# Minibinder variants against a putative pre-16S rRNA nuclease

The target is a putative pre-16S rRNA nuclease.

Target sequence: MKWLAVDYGDARTGLAGCDASETITSPITPQIEEKSMNKVAAAVTAVAAQRGAEGLVCGLPRNMDGTEGSRAAKSRRFAQRLANAAGCPVVLWDERRTTVSAAAILAGNDTFGQKRKERLDSVSAAVILESFLNWRAHHPGEEPPEQVQPQAPENP

Starting binder: MEELKRRYRRAIFRAFGEEKGRRVWRVFERVLERYRDNPEFVELMEAALDVGRSPNIAVNLGLYVFRLFGLREELREIKRIAQ

Folding the sequences together gives this model.
């Protein structure tokens, strides 16, 4: 499947994608620089459509003790809005599950060209995606531990 | 620099635990000291902590900075520790 991963942020949102074989992950530049959660969800949906993405993953920044603070709550709200906008499920991926697999870190030669801190948001999304895809490879046929489903508007 | 070292040490021990964290931190500390006077390196390492909202993400972004600076030996060493 082609996946798109999202590292949602209040000012900047990073994106990463993979190929259909789920073997190569790449940051997507430029990052989204929208403050409105609804505008970010719409922009992500447009990128997903443009790239033919079939699945969506959003990072879930839980506290290290497994509790959830305001950052995790924002990510859950964003993931639900993205699911609604895209009309498909969004995987919530616990950021504590990311490992140092990424020294292949963005495997292959670095074709970014430039060392810039503004690329780090999309590299963050690529780390999330690589962790999720590694889990999928080791758990064939299993549903992700957590995902949100698209919902129709309930009440105005 | 001392605050930067403290932040990475905390993230590394949280991501790896005590045994592996001590070994990974030793590599990070050596690199941070080597590049303490390189403003681009220091700025990127600080940004990695700011973007990396969890310890595991922050450490991975720091390793990406190592890659940008061609620190292949250090990356291999950390990969061996993490396995």
């Amino acid at each position: 499947m082609k996946w798109l991963a999202v590292d949602y942020g209040d000012a900047r949102t990073g994106l990463a994608g993979c190929d259909a074989s789920e073997t190569i992950t790449s940051p997507i530049t430029p990052q989204i620089e929208e403050k409105s959660m609804n505008k970010v969800a719409a922009a992500v949906t447009a990128v997903a459509a443009q790239r033919g993405a079939e699945g969506l993953v959003c990072g879930l920044p839980r506290n290290m003790d497994g509790t959830e603070g305001s950052r995790a709550a924002k990510s859950r709200r964003f993931a639900q809005r993205l699911a609604n906008a895209a009309g498909c499920p969004v995987v919530l991926w616990d950021e504590r599950r990311t490992t140092v697999s990424a020294a292949a870190i963005l495997a292959g030669n670095d074709t970014f060209g430039q060392k810039r801190k503004e690329r780090l948001d999309s590299v963050s999304a690529a780390v999330i995606l690589e962790s999720f895809l590694n889990w999928r490879a080791h758990h064939p046929g299993e549903e992700p531990p957590e995902q949100v489903q698209p919902q129709a508007p309930e009440n105005p | 620099m001392e605050e930067l070292k403290r932040r990475y040490r905390r993230a590394i021990f949280r991501a790896f635990g005590e045994e592996k964290g001590r070994r990974v931190w030793r590599v990070f500390e050596r690199v941070l000291e080597r590049y303490r006077d390189n403003p681009e390196f220091v700025e990127l390492m600080e940004a990695a902590l700011d973007v990396g909202r969890s310890p595991n993400i922050a450490v991975n972004l720091g390793l990406y900075v190592f890659r940008l600076f061609g620190l292949r030996e250090e990356l291999r060493e950390i990969k061996r520790i993490a396995q």

All structures here, and all verdicts on whether binding rises, falls or holds, are computed rather than measured.

## The binder's helices 3 and 4 and the loop between them

The first mutant, I57V with L61F, is predicted to impair binding severely relative to the starting binder, our initial template. In that template, Ile57 lies against target Glu95, Thr98 and Val127, and Leu61 against target Val123 and Ser124. The mutant cannot be placed reliably on the target. Shrinking one side chain while enlarging its neighbour may spoil a close fit.

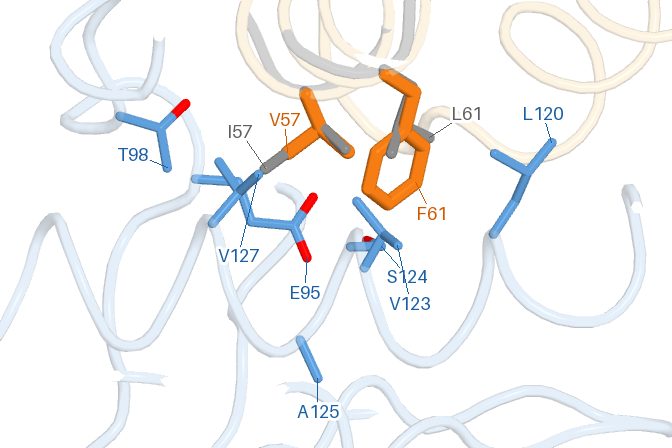
I57V and L61F overlaid on the earlier pose, with old side chains gray, new ones orange and target residues, including Val123 and Val127, blue. The close-ups each come from a single predicted structure, whose polar contacts are dashed; a bond that most other predictions lack is treated as absent in the text.

V51W with R53Q is also predicted to impair binding greatly. Binder Val51 rests on target Leu120 and Asp121, while binder Arg53 makes a salt bridge to target Asp7 and a hydrogen bond to the Tyr8 backbone. No dependable bound arrangement emerges for the mutant, so the bulk of tryptophan and the lost charge are both suspects.

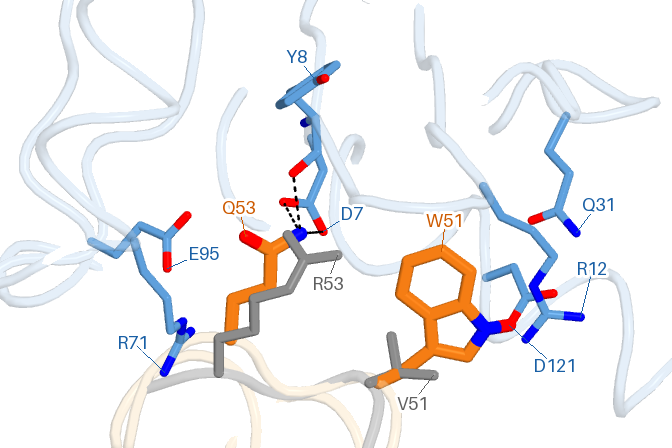
V51W and R53Q with target Asp7, Tyr8, Arg71 and Asp121.

Pairing E43Q with I57S is predicted to impair binding sharply. The template's Glu43 forms a salt bridge with target Lys117, which neutral glutamine cannot do, and serine offers little of the nonpolar surface that binder Ile57 presents to the target. Either could matter, but the mutant's placement is too uncertain to tell.

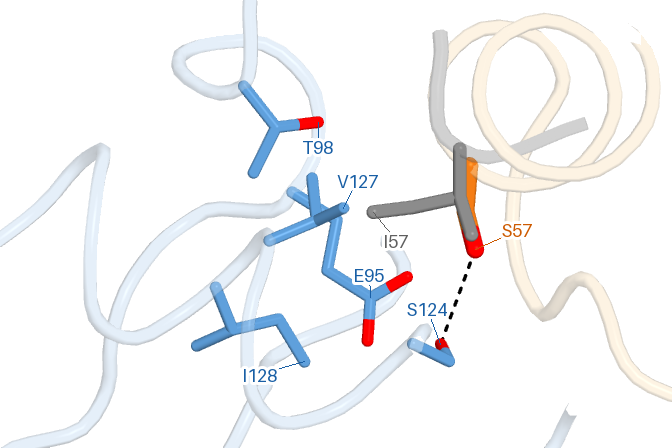
I57S with target Glu95, Thr98, Ser124 and Val127.

For A47Y plus L61F, the prediction is again much impaired binding. Binder Ala47 sits against target Lys117, and Leu61 against the helix bearing target Val123. Aromatic rings may not fit there, though the mutant gives no trustworthy complex to inspect. L61F is shared with the first mutant, but is isolated in neither.

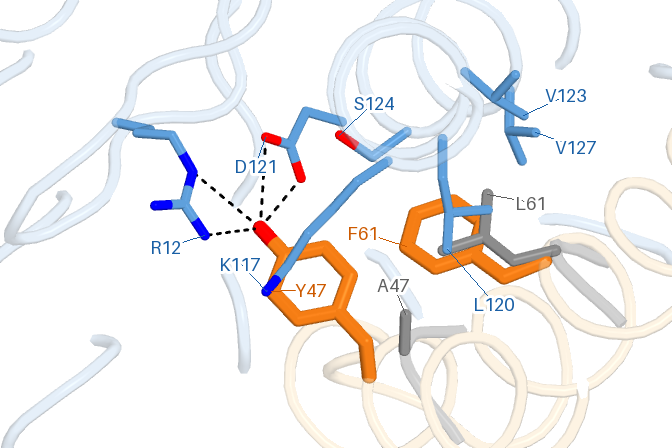
A47Y and L61F with target Lys117, Leu120, Val123 and Ser124.

## Around target Val100 and Arg116

N60S with A82I is predicted to leave binding about the same, so the template stays. Binder Ser60 still touches target Val127 but lacks asparagine's hydrogen bond to the Thr99 backbone, and binder Ile82 only grazes target Val100, where alanine packed. Among other shifts, binder Tyr64 gains a hydrogen bond to target Asp110, so gains and losses may cancel.

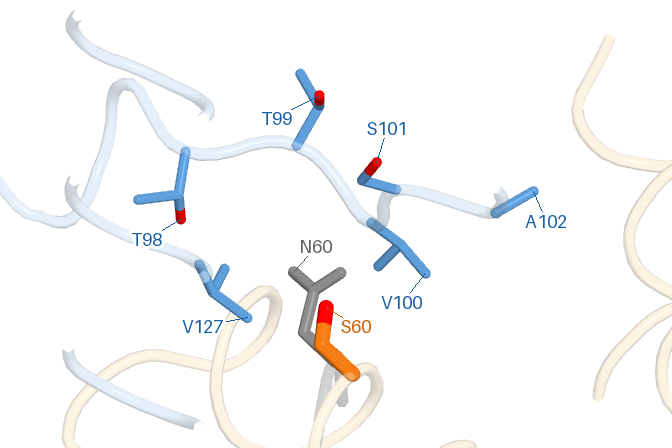
N60S with target Thr99, Val100, Ser101 and Val127.

R14L with K79F is predicted to improve binding, and both enter the template. Lys79, on binder helix 5, has no lasting target contact, whereas phenylalanine reaches target Val100, Ala102, Ile105 and Leu106. On helix 1, Leu14 settles against target Met64, which arginine only brushes. Each replacement puts a hydrophobic side chain opposite a nonpolar surface, a plausible source of the gain, though their shares cannot be separated.

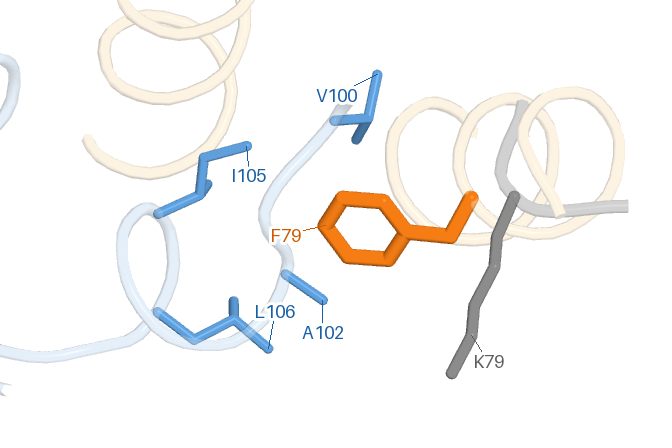
K79F with target Val100, Ala102, Ile105 and Leu106.

Adding L68F and L75F is predicted to impair binding heavily. Binder Phe68 meets the same target residues as leucine, Asp110 and Arg116, while position 75 goes from skimming target Ile105 and Leu106 to lying on Ala102. Binder Leu63 and Phe79 both lose target Ile105, suggesting that the added bulk disturbs the packing nearby.

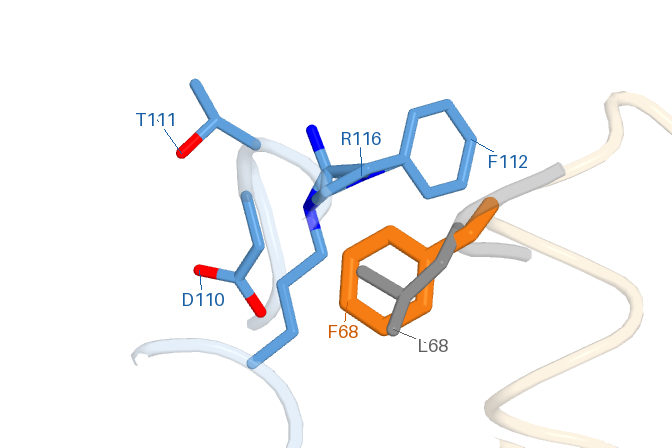
L68F with target Asp110, Thr111, Phe112 and Arg116.

The L68Q and I78V mutant is predicted to improve binding and becomes the template. Like leucine, binder Gln68 lies against target Arg116, but it adds a backbone hydrogen bond to that residue and bonds to both the side chain and backbone of target Thr111. An amide probably suits this polar stretch better. Binder position 78 has no steady contact before or after, although an indirect effect is possible.

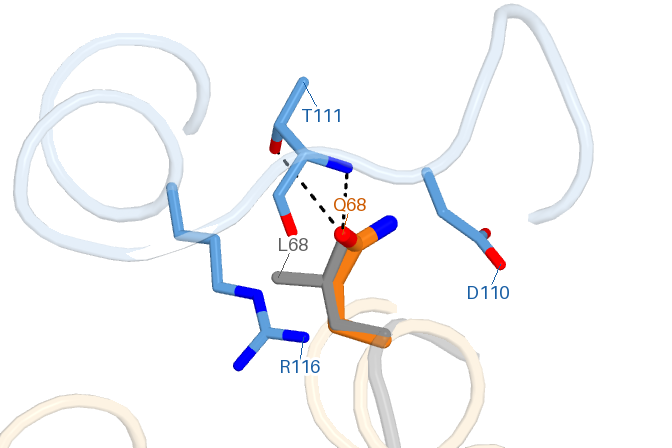
L68Q with target Asp110, Thr111 and Arg116.

## The binder's loop and the length of helix 4

Y8A together with S54T is predicted to improve binding, and both are carried forward. In the binder loop, Thr54 keeps serine's hydrogen bond to target Glu95 and adds packing against Glu95 and Arg96, plausibly through its extra methyl group. Binder Asn56 also gains contact with target Arg96, while Tyr64 loses target Ile105. Binder position 8 makes no consistent contact in either form, so its contribution is unclear.

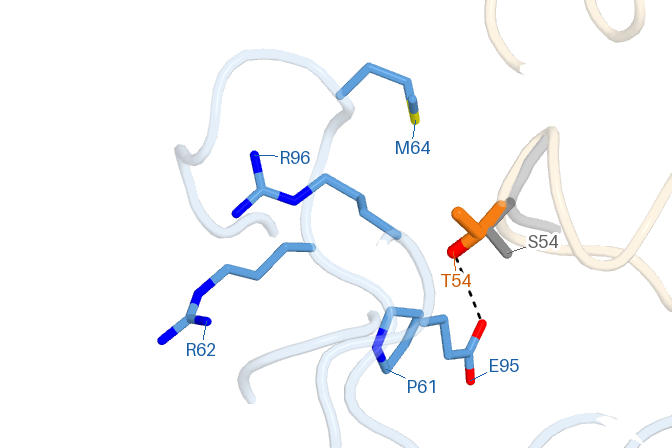
S54T with target Pro61, Met64, Glu95 and Arg96.

With N60D and Q68R, binding is predicted to be strongly impaired. The template's Asn60 hydrogen-bonds to the backbone of target Thr99 and Ser101. Aspartate, which is charged and lacks the amide's hydrogen-bond donor, keeps only the Ser101 bond and trades target Val127 for Val100. Binder Arg68 makes only glancing contacts, perhaps because target Arg116 repels it.

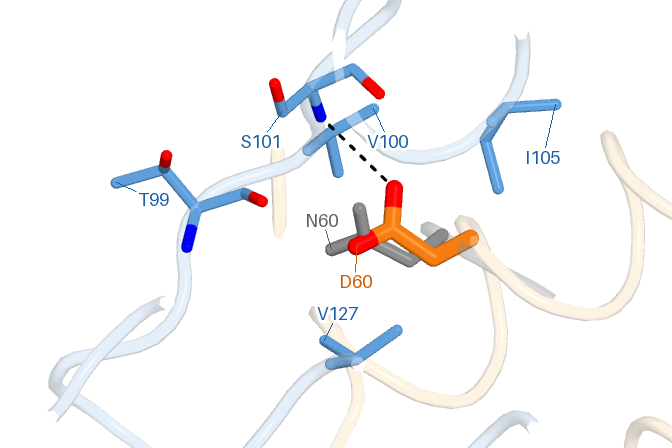
N60D with target Thr99, Val100, Ser101 and Val127.

R53L plus N56Y is predicted to impair binding by a wide margin. Binder Leu53 still touches target Arg71 but gives up arginine's links to Asp7 and Tyr8. Binder Tyr56 leans on target Met64 and Thr98 without asparagine's hydrogen bonds to the Arg96 and Thr98 backbone. Packing seems a poor substitute for these directional polar contacts.

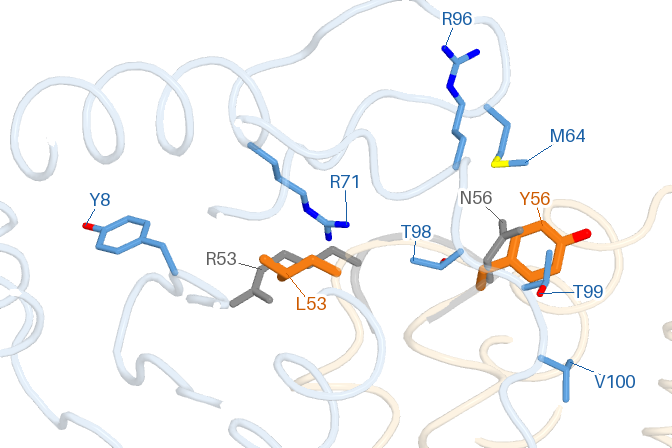
R53L and N56Y with target Tyr8, Met64, Arg71, Arg96 and Thr98.

The methionine pair R53M and L63M is predicted to impair binding greatly. Binder Met53 retains the contacts with target Pro61 and Arg71, but not the Asp7 salt bridge or the Tyr8 hydrogen bond. Binder Met63 covers target Val100 and Ile105 as leucine does. That points toward the missing guanidinium group, without proving it responsible.

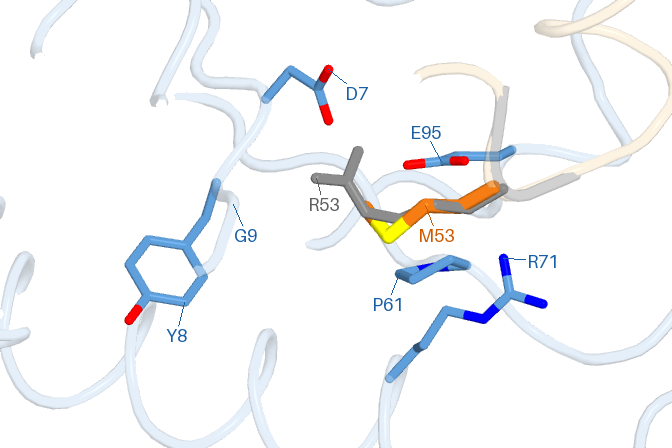
R53M with target Asp7, Tyr8, Pro61 and Arg71.

R67K with Q68E is predicted to make little difference to binding and is not adopted. Binder Arg67 hydrogen-bonds along the target backbone from Ile105 to Gly108 and pairs with Asp110, whereas lysine merely touches Leu106. Binder Glu68 keeps glutamine's contacts and adds a salt bridge to target Arg116, which may offset that loss.

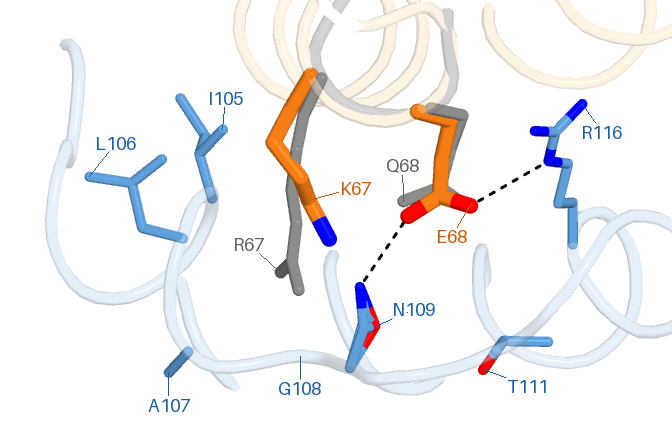
R67K and Q68E with target Ile105, Leu106, Gly108 and Arg116.

Combining P55G and L63V is predicted to impair binding severely. Pro55, at the start of binder helix 4, rests on target Met64, and glycine loses that contact. The shorter Val63 reaches target Ile105 but no longer Val100. Both replacements remove nonpolar surface, and glycine may also loosen a backbone that proline holds rigid.

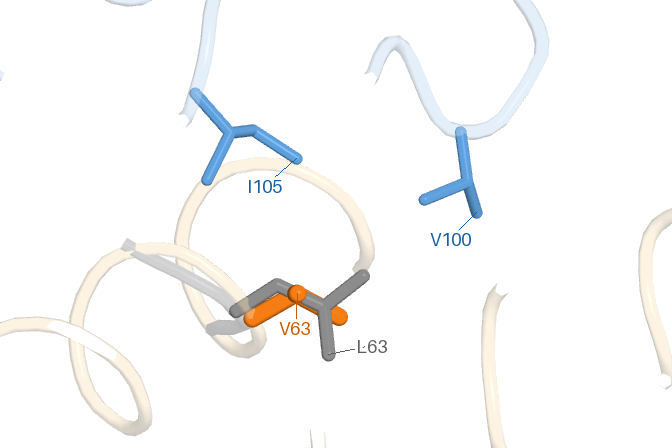
L63V with target Val100 and Ile105.

The N60I and Y64S mutant has far weaker predicted binding. Binder Ile60 finds nonpolar partners in target Val100, Ala103, Phe112 and Val127, but its side chain cannot hydrogen-bond. Binder Ser64 touches target Phe112 and abandons Leu120 and Val123, which the tyrosine ring covers. The new contacts apparently do not repay what is lost.

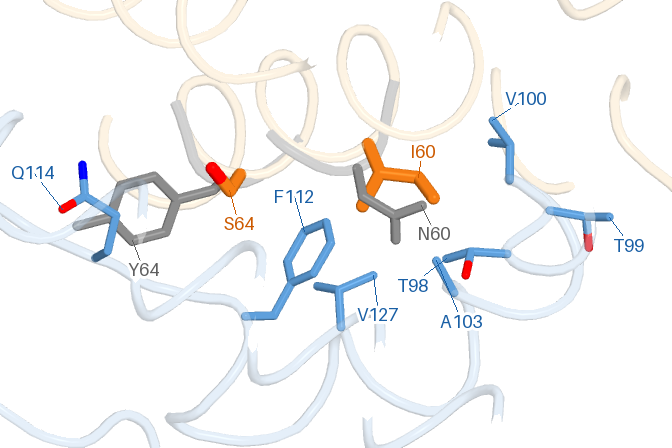
N60I and Y64S with target Val100, Ala103, Phe112 and Val127.

## On and beside the target's Thr98 to Ser101 loop

T54S and F79K, both returns to starting residues, are together predicted to impair binding sharply. Binder Ser54 keeps the hydrogen bond to target Glu95 but loses threonine's packing. Binder Lys79 still reaches target Val100 and Ile105, but drops Ala102 and brings a charge to a hydrophobic patch. This agrees with the earlier gains from mutants carrying Thr54 and Phe79.

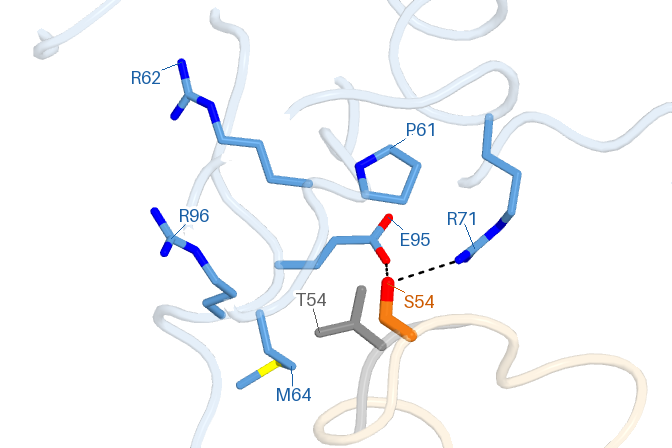
T54S with target Pro61, Met64, Glu95 and Arg96.

N60R with Q68L is predicted to impair binding drastically. The modelled complex is too uncertain for its contacts to be read. Arginine may be too long for the place where binder Asn60 meets the target backbone, and leucine removes the polar group beside target Arg116.

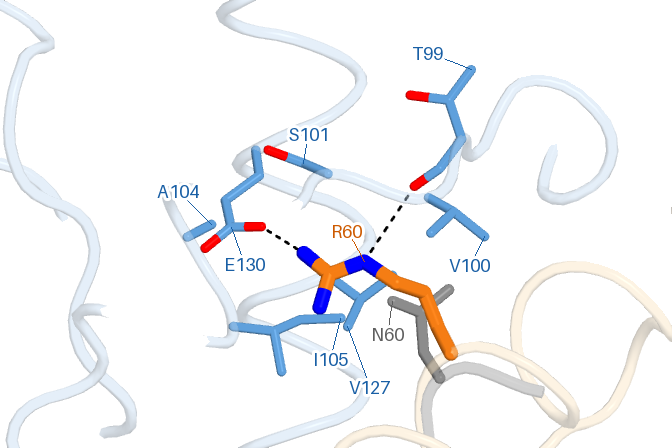
N60R with target Thr99, Ser101, Val127 and Glu130.

For L14R plus A82W, binding is predicted to be greatly impaired. Binder Arg14 hardly reaches target Met64, which leucine contacts directly. Binder Trp82 keeps alanine's contact with target Val100 and adds Thr99, while Arg67 loses its bond to the target Ile105 backbone. These modest changes do not clearly explain so large a drop.

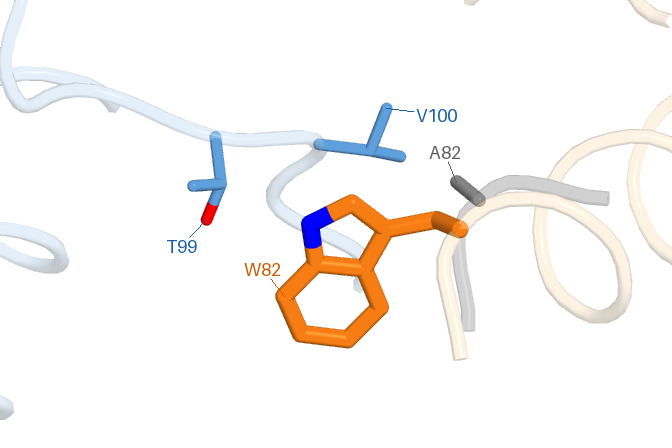
A82W with target Thr99 and Val100.

N60E with Q68L is predicted to impair binding heavily. Binder Glu60 hydrogen-bonds to the backbone of target Thr99 and Val100, rather than Thr99 and Ser101. Binder Leu68 stays against target Arg116 but loses the backbone hydrogen bond. The longer, charged glutamate may shift helix 4, since binder Ile57 also loses target Ser124, but Q68L could share the blame.

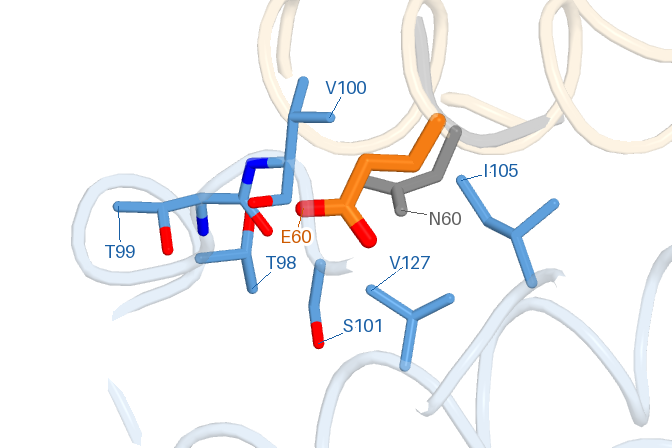
N60E with target Thr99, Val100, Ser101 and Val127.

## The interface as a whole

The best design carries Y8A, R14L, S54T, L68Q, I78V and K79F. It is predicted to bind far better than the starting binder, and its interface is modelled with confidence.

Its sequence: MEELKRRARRAIFLAFGEEKGRRVWRVFERVLERYRDNPEFVELMEAALDVGRTPNIAVNLGLYVFRQFGLREELREVFRIAQ

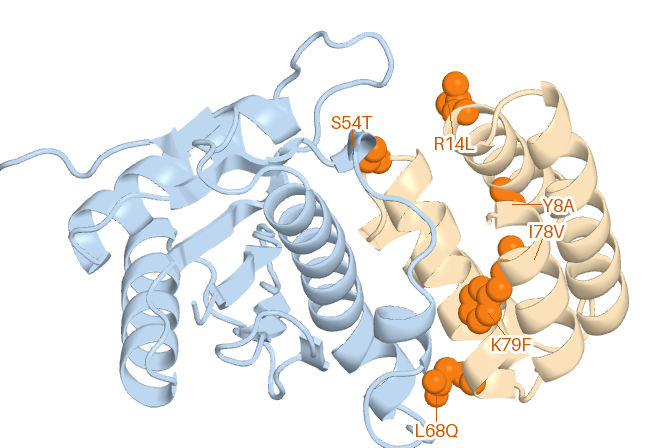
The final complex, with the target pale blue, the binder pale orange and side chains that differ from the start as orange spheres.

The predictions favor a binder that covers the target's nonpolar surfaces closely. Binder Val51, Ile57, Leu61 and Tyr64 line the target helix from Leu120 to Val127. Binder Leu63 and an aromatic Phe79 cover the patch around target Val100 and Ile105, while binder Leu14 and Pro55 meet target Met64.

Around that packing, they favor specific polar partners: binder Arg53 for target Asp7, Thr54 for target Glu95, Glu43 for target Lys117, and the short amides Asn56 and Asn60 for the target backbone between Arg96 and Ser101. Binder Arg67 and Gln68 suit the target stretch from Ile105 to Arg116, with lysine and glutamate together doing about as well. Serine at binder position 60 is likewise tolerated alongside Ile82.

Because the replacements come in pairs, warnings about single positions are inferences. With that caveat, the predictions argue against aromatic bulk at binder positions 47, 51, 56, 61, 68, 75 and 82, against trimming positions 55, 57, 63 or 64, against removing the charge at 53, and against charged or bulky hydrophobic side chains at 60.